Side-chain edits in a nanobody against a TusE/DsrC/DsvC family sulfur relay protein

The surface this nanobody covers is mostly helical, with tyrosines and alanines set among charged side chains and a short stretch of loop alongside. It belongs to a TusE/DsrC/DsvC family sulfur relay protein from Thermodesulfobacteriota. Nothing here is measured: the structures and outcomes are all computed.

Target sequence: MTSIESTGQPALILCTEDGTEIEFDEEGYFMDETQWSEAVCRKLAAQCGLTEMQDQHWKVLYAYREFYAYNGRAPLNKHLKSATGMSVLEMERLFPGGLKNGARRLCGLPNPKTCQ

Starting nanobody: QVQLVESGGGVVQPGRSLRLSCAASGFTFGIIRMGWYRQAPGKQRELVASIGNILAITNYADSVKGRFTISRDNSKNTMYLQMNSLKPEDTAVYYCATSNSLTVKDGGEDHWGQGTQVTVSS

Predicted complex (target, then binder):
Amino acid sequence: MTSIESTGQPALILCTEDGTEIEFDEEGYFMDETQWSEAVCRKLAAQCGLTEMQDQHWKVLYAYREFYAYNGRAPLNKHLKSATGMSVLEMERLFPGGLKNGARRLCGLPNPKTCQ
Amino acid sequence: QVQLVESGGGVVQPGRSLRLSCAASGFTFGIIRMGWYRQAPGKQRELVASIGNILAITNYADSVKGRFTISRDNSKNTMYLQMNSLKPEDTAVYYCATSNSLTVKDGGEDHWGQGTQVTVSS
């Protein structure tokens, strides 16, 4: 028995100012990755206490997204370090929840447990 | 609003070189990939080369590897395609494009230029 997953229902919905509803799964990942935008990302970050996104934040988030676009998988910390020029500790300090529980969700990559 | 303008196309003899430029405006951190695509008459548009915005990752179609080089100058918001050793098979309209998509499939490209014709003939 492998497909008992009853979730097709979002665990969280974010409403944008134009009335668009953006749905997230139980683990906080986008259910529709095409709905990611910098504006949506800023709203998510603010909910976690990151109210001012600086260039270094965007550099990390776009390193995730660019690596994924070319490789079909999320980058490892060593790839992020090489791309950004920051230590892992510096990147962890930038995001509430660090890389795994912070930046990885904010960057809009699909849930690692799905085949997308 | 992102705008892309290609230049540098023309008619050249086989074995010669051309350099295409793509001047971008409205470009910010929100664009994760830039690329050159081409479409020959009666053929589907194909990726020729791509280059990342933050990562120094390049990708080339097998048919152009070793002959074409993609580059960008972020201080000028300009992307280039150096095309050496041109062959008649390279004849096409060349487009620059940007994408915010996490996939490389078509339909995911957000912005396209108008294209510039490259014709390689004797």
């Amino acid at each position: 028995m492998t497909s008992i997953e009853s979730t097709g229902q979002p665990a969280l919905i974010l409403c944008t100012e134009d009335g668009t509803e953006i749905e997230f799964d139980e683990e906080g990942y986008f259910m529709d990755e095409t709905q990611w935008s910098e504006a949506v990302c800023r709203k998510l970050a603010a909910q976690c206490g990151l109210t001012e996104m600086q260039d270094q934040h965007w550099k990390v988030l776009y390193a995730y997204r660019e690596f994924y676009a070319y490789n079909g998988r999320a980058p490892l910390n060593k790839h992020l370090k090489s791309a950004t020029g920051m230590s892992v500790l510096e990147m962890e300090r930038l995001f509430p929840g660090g890389l795994k529980n912070g930046a990885r969700r904010l960057c809009g990559l699909p849930n690692p447990k799905t085949c997308q | 609003q992102v705008q892309l303008v290609e230049s540098g196309g023309g008619v050249v003899q086989p074995g010669r070189s051309l350099r295409l430029s793509c001047a971008a405006s409205g470009f910010t951190f929100g664009i994760i990939r830039m690329g050159w695509y081409r479409q020959a008459p009666g053929k589907q548009r194909e990726l020729v080369a791509s280059i990342g915005n933050i990562l120094a990752i390049t990708n080339y179609a097998d048919s152009v590897k070793g002959r074409f080089t993609i580059s960008r100058d972020n201080s000028k918001n300009t992307m280039y395609l150096q095309m050496n050793s041109l062959k008649p098979e390279d004849t096409a309209v060349y487009y620059c494009a940007t994408s915010n998509s996490l996939t490389v499939k078509d339909g995911g490209e957000d912005h396209w230029g108008q294209g510039t014709q490259v014709t390689v003939s004797s």

Numbering is sequential along each chain and follows no antibody scheme. Each mutant is built on and compared with the current lead, initially the starting nanobody.

The I54R, L102Q mutant is predicted to lower affinity. In the lead, Ile54 of CDR2 rests on target Lys59, Tyr62 and Glu66, while Leu102 of CDR3 lies against target Glu33, Arg65, Tyr68 and Leu109. The mutant cannot be placed reliably. Polar replacements plausibly spoil this packing, though the two effects cannot be separated.

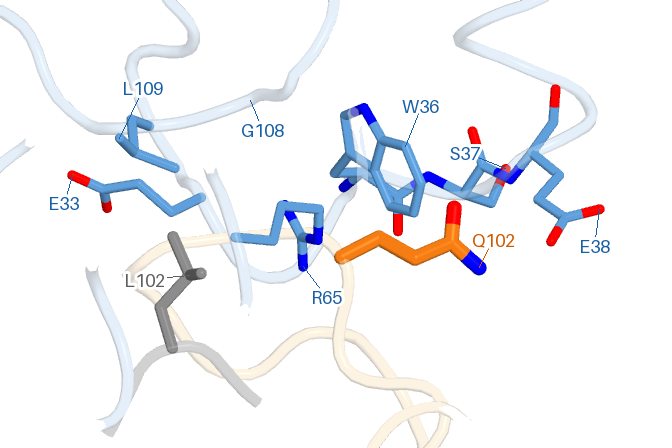
L102Q laid onto the earlier pose near target Glu33, Arg65 and Leu109, with the old side chain gray, the new one orange and target residues blue. Dashes in these pictures mark polar contacts in a single prediction; the discussion ignores those that don't recur across predictions.

Following F29S and G30D, the target is expected to be bound worse than by the current lead. In CDR1, Phe29 leans on target Tyr62, and Gly30 grazes target Glu38 and Tyr62. No dependable binding mode emerges afterward. An aspartate near Glu38 could be repelled, but neither edit is tested alone.

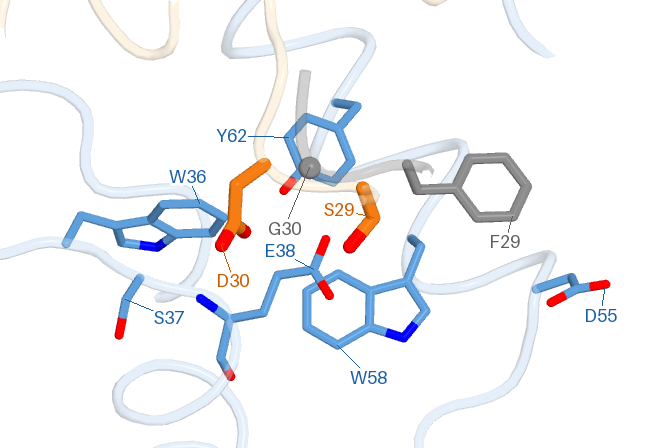
F29S and G30D laid onto the earlier pose near target Glu38, Trp58 and Tyr62.

With L55G in place, predicted binding is weaker than for the current lead. Leu55 of CDR2 covers target Glu66, Phe67 and Ala83 and hydrogen-bonds to Glu66 through its backbone. The mutant's placement is uncertain. Glycine removes the nonpolar side chain and probably loosens the loop too.

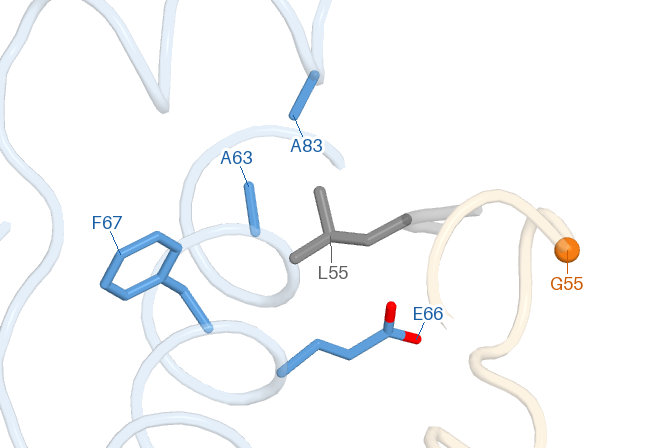
L55G laid onto the earlier pose near target Glu66, Phe67 and Ala83.

Mutant N53F is predicted to preserve affinity. Either residue at this CDR2 position makes a backbone hydrogen bond to target Glu66, which may explain the tolerance. Binder Phe29 picks up contact with target Asp55, Trp58 and Lys59 without evident benefit, and the starting nanobody stays in the lead.

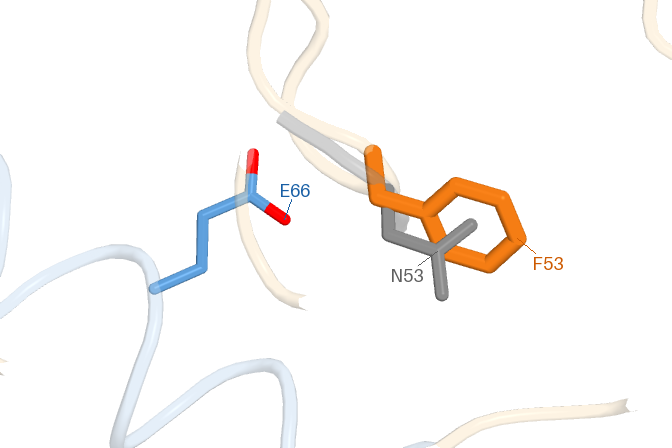
N53F beside target Glu66.

Following I32M, the target is expected to be bound better than by the current lead. Ile32 of CDR1 sits on target Tyr62, Arg65 and Glu66, whereas methionine meets Arg65, Glu66 and Ala69. Its longer, unbranched chain may follow the helix surface more easily. Although binder Gly52 loses its backbone hydrogen bond to target Tyr70, I32M is carried forward.

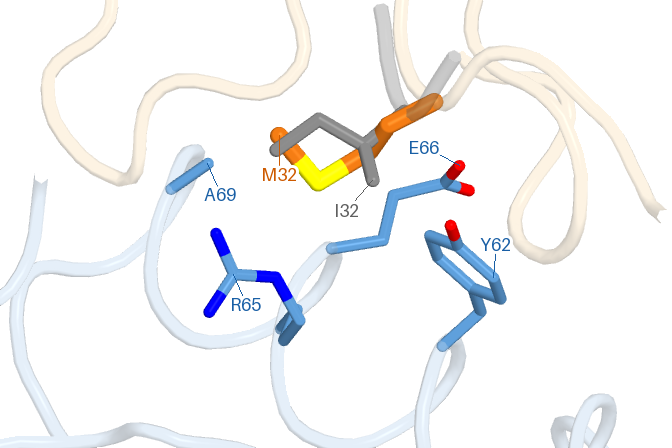
I32M among target Tyr62, Arg65, Glu66 and Ala69.

With F29L in place, computed binding is about the same as for the current lead. Binder Phe29 lies against target Trp58 and Tyr62, while leucine only brushes Glu38 and Tyr62. The aromatic contact therefore seems to contribute little. The edit is not kept.

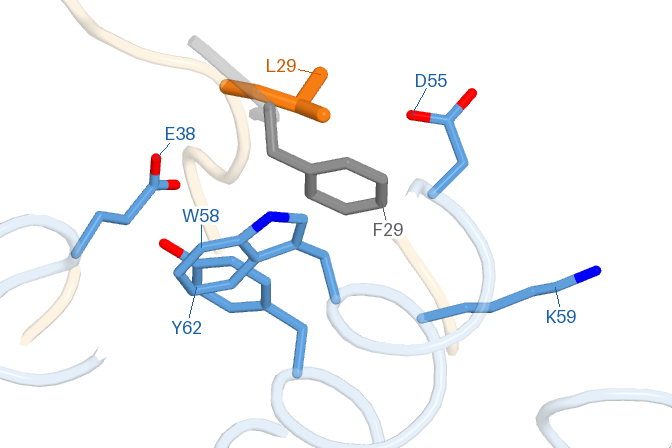
F29L near target Glu38, Trp58 and Tyr62.

The F29A, T103R mutant is predicted to enhance affinity, and it becomes the current lead. Binder position 29 trades its contact with target Trp58 and Tyr62 for packing on Glu38. In CDR3, neither Thr103 nor Arg103 holds a steady target contact in this comparison. A small residue may let CDR1 settle, and a positive charge may suit the target's glutamates, but neither edit can take sole credit.

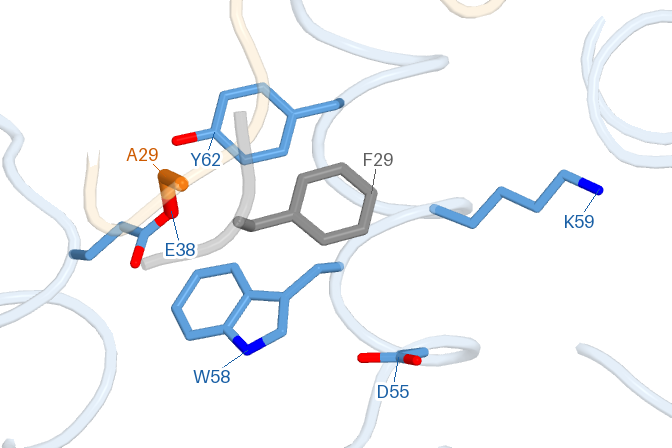
F29A near target Glu38, Trp58 and Tyr62.

Following I54E and L102W, the target is expected to be bound far worse than by the current lead. Binder Ile54 now contacts target Lys59, Tyr62, Ala63, Glu66 and Ala83, and binder Leu102 keeps its original site. The mutant finds no convincing orientation. A carboxylate beside target Glu66 is probably unfavorable, and tryptophan may be too bulky for the leucine's space.

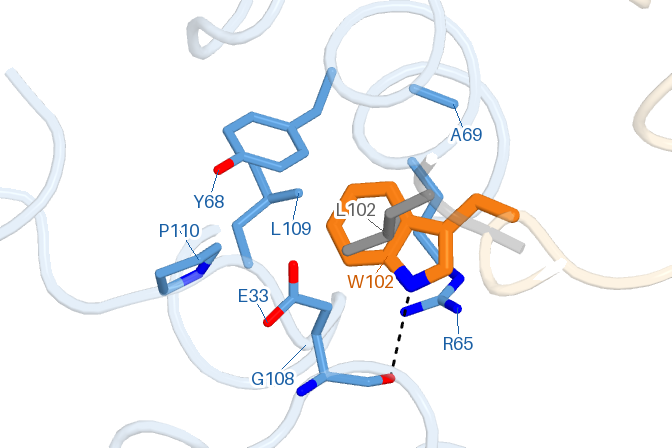
L102W with target Glu33, Arg65, Tyr68 and Leu109.

With M32I in place, predicted binding is far weaker than for the current lead. Here binder Met32 spans target Tyr62, Arg65 and Glu66, and the restored isoleucine loses Tyr62. Methionine is thus favored in both backgrounds although the contact changes differ, suggesting that overall fit matters more than any one partner.

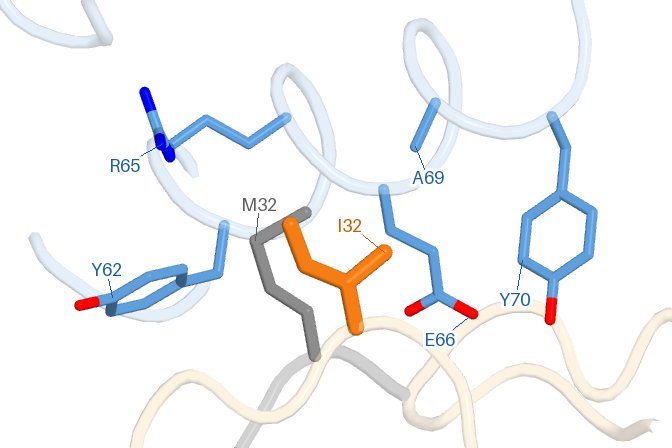
M32I beside target Tyr62, Arg65 and Glu66.

The N53H, I57Y mutant is computed to lower affinity. Binder His53 keeps the backbone bond to target Glu66. Binder Tyr57 lies on target Tyr70, as isoleucine does, and adds a hydrogen bond to target Asn71, while the backbone of binder Ala56 gains one to Glu66. These contacts do not explain the decline.

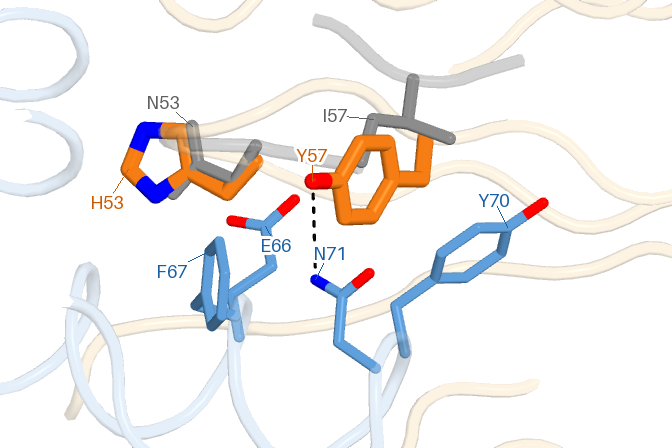
I57Y and N53H with target Glu66, Tyr70 and Asn71.

Following I54W and I57Y, the target is expected to be bound far worse than by the current lead. Binder Trp54 retains target Lys59, Tyr62 and the backbone bond to Glu66, but gives up packing on Ala63, Glu66 and Ala83. Binder Tyr57 adds target Phe67 and Asn71, and binder Ala29 leaves target Glu38. The indole may not fit where isoleucine does, though I57Y could share the blame.

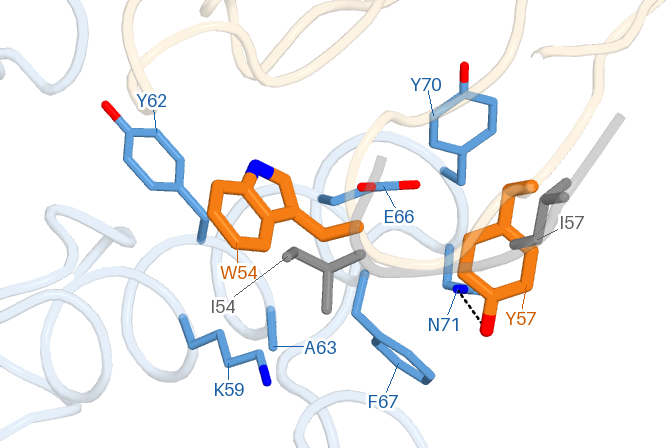
I54W and I57Y along target Tyr62, Glu66, Phe67, Tyr70 and Asn71.

With I54K and L102W in place, modelled binding is far weaker than for the current lead. Both aliphatic side chains, one by target Ala63 and Ala83 and the other by target Tyr68 and Leu109, are replaced, and no reliable complex results. Either charge at binder position 54 fares badly alongside L102W, so the shared tryptophan could account for much of the loss.

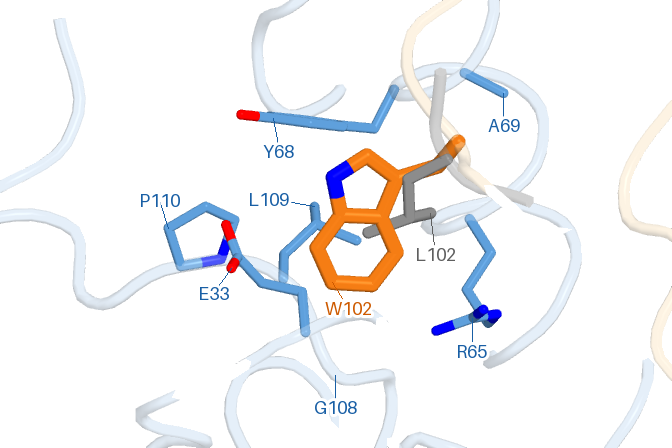
L102W near target Arg65, Tyr68, Leu109 and Pro110.

Mutant M32S is predicted to lower affinity sharply. Serine still touches target Tyr62 but lacks methionine's packing on Arg65 and Glu66, and binder Ala29 loses target Glu38. Those charged helix residues have nonpolar stems, which serine is probably too short and polar to cover.

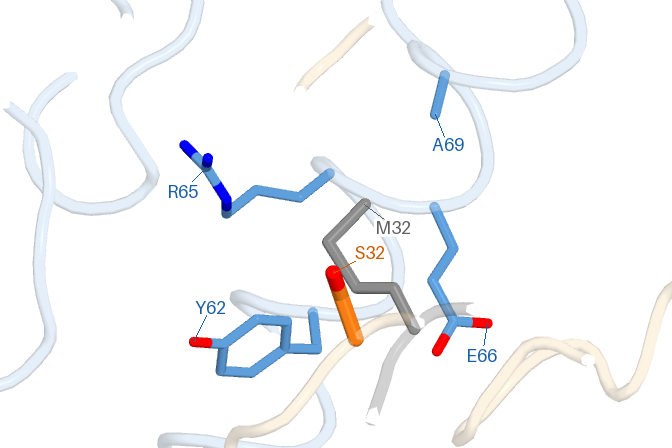
M32S facing target Tyr62, Arg65 and Glu66.

Following L55F and N100H, the target is expected to be bound far worse than by the current lead. Binder Phe55 keeps leucine's contacts and adds target Ala63 and His79. In CDR3, however, the backbone hydrogen bond from Asn100 to target Arg65 dwindles to a glancing contact, and binder Ala29 comes off target Glu38. The lost bond, crowding by the phenyl ring, or both could be responsible.

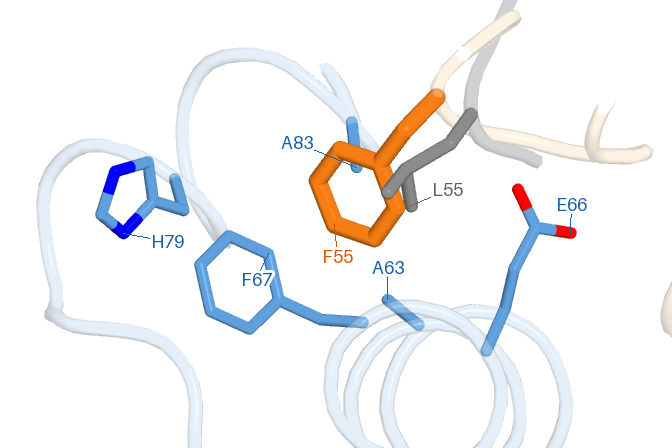
L55F among target Ala63, Phe67, His79 and Ala83.

With G52Y in place, predicted binding is far stronger than for the current lead. Gly52 of CDR2 hardly reaches target Glu66, whereas tyrosine packs against both Glu66 and Tyr70. The ring appears to fill vacant space and give the target's tyrosine an aromatic neighbor. This mutant becomes the current lead.

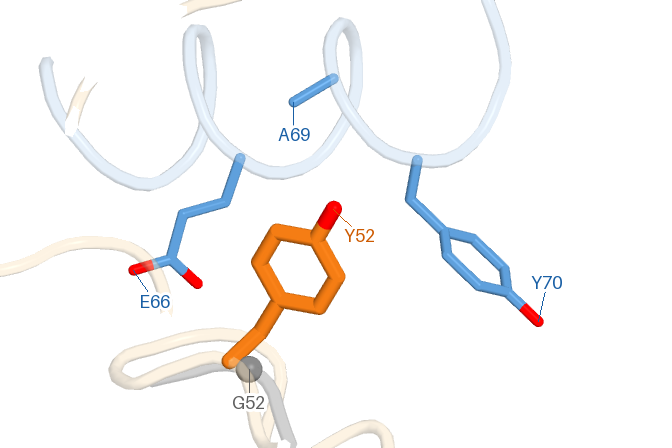
G52Y beside target Glu66, Ala69 and Tyr70.

Mutant L102D is computed to lower affinity greatly. Leucine's packing on target Glu33, Arg65, Tyr68 and Leu109 gives way to faint contact with Trp36 and Arg65, and the nanobody shifts. Binder Ser101 gains hydrogen bonds to target Tyr62 and Arg65, but binder Gly30 and Asn100 lose theirs, and Ala29 parts from target Glu38. This single edit suggests that the site wants nonpolar bulk, despite the nearby arginine.

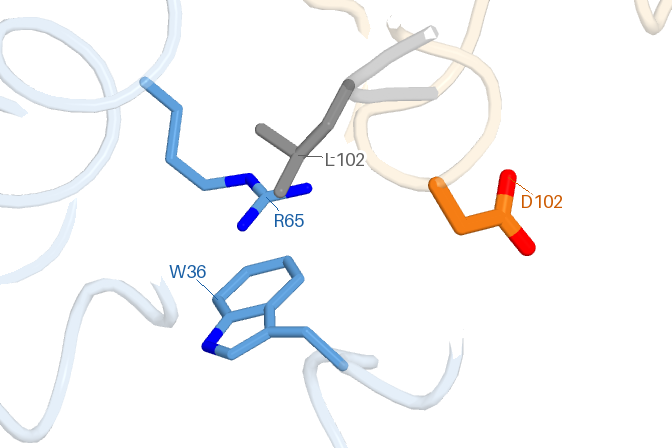
L102D near target Trp36 and Arg65, with the old binder laid onto the new pose.

Following T28D, the target is expected to be bound about as well as by the current lead. Both residues merely skim target Glu38, so this CDR1 position is probably too peripheral for the charge to matter. The lead is unchanged.

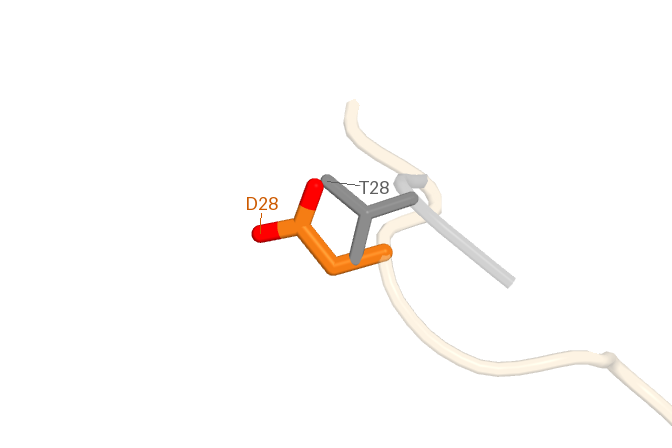
T28D, with no target residue close enough to draw.

With I54L and L55A in place, predicted binding is far weaker than for the current lead. Both backbone bonds to target Glu66 survive, but binder position 54 loses target Tyr62 and Ala83, and position 55 stops packing on target Glu66 and Phe67. Staying nonpolar is apparently not enough for this pair, whose size and shape also seem to count.

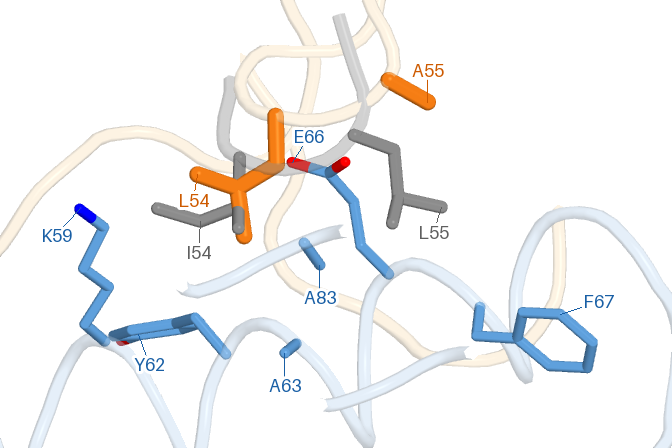
I54L and L55A with target Tyr62, Glu66, Phe67 and Ala83.

Mutant N53R is predicted to lower affinity. Arginine keeps asparagine's backbone bond to target Glu66 and forms no salt bridge with it. Since bulky phenylalanine is tolerated here, size alone is an unlikely cause, and the contacts leave the result unexplained.

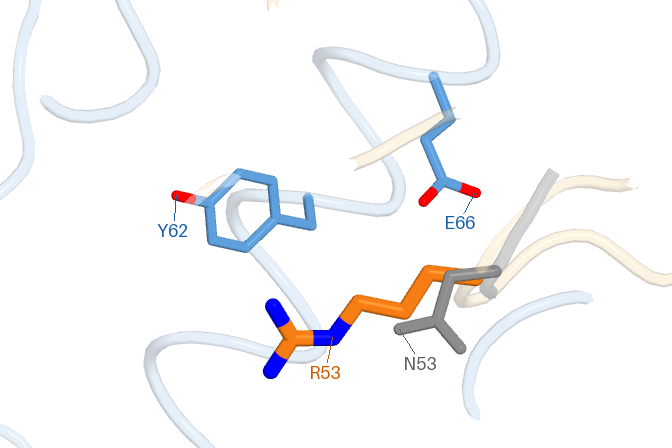
N53R near target Tyr62 and Glu66.

The best design overall carries F29A, I32M, G52Y and T103R. It is predicted to bind far better than the starting nanobody, with a confidently modelled interface.

Final sequence: QVQLVESGGGVVQPGRSLRLSCAASGFTAGIMRMGWYRQAPGKQRELVASIYNILAITNYADSVKGRFTISRDNSKNTMYLQMNSLKPEDTAVYYCATSNSLRVKDGGEDHWGQGTQVTVSS

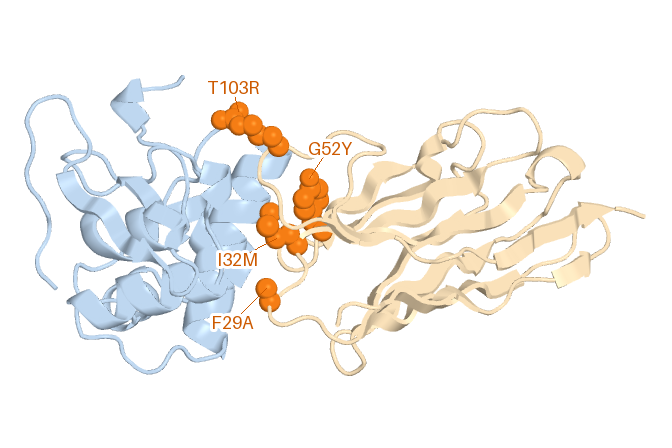
The whole final complex, with the target pale blue, the binder pale orange and side chains that differ from the start as orange spheres.

The predictions favor a binder that covers the target helix from Tyr62 to Tyr70 with well-fitted, largely nonpolar side chains. On the binder, that means flexible methionine at 32, tyrosine at 52, and isoleucine and leucine at 54 and 55, with Ile57 retained against target Tyr70. The backbone of binder residues 53 to 55 holds target Glu66, and that of binder Asn100 holds target Arg65. Binder position 102 favors leucine against target Tyr68 and Leu109. Binder Ala29 and Arg103 are supported only as a pair, and in the final model the arginine forms a salt bridge with target Glu33 and a hydrogen bond to Tyr68.

The predictions argue against isoleucine or serine at binder position 32, glycine at 55, arginine at 53 and aspartate at 102. On the weaker evidence of paired edits, they also discourage charge or extra bulk at 54, tyrosine at 57, and glutamine or tryptophan at 102. Extra contacts alone are a poor guide, since several mutants gain them while losing predicted affinity.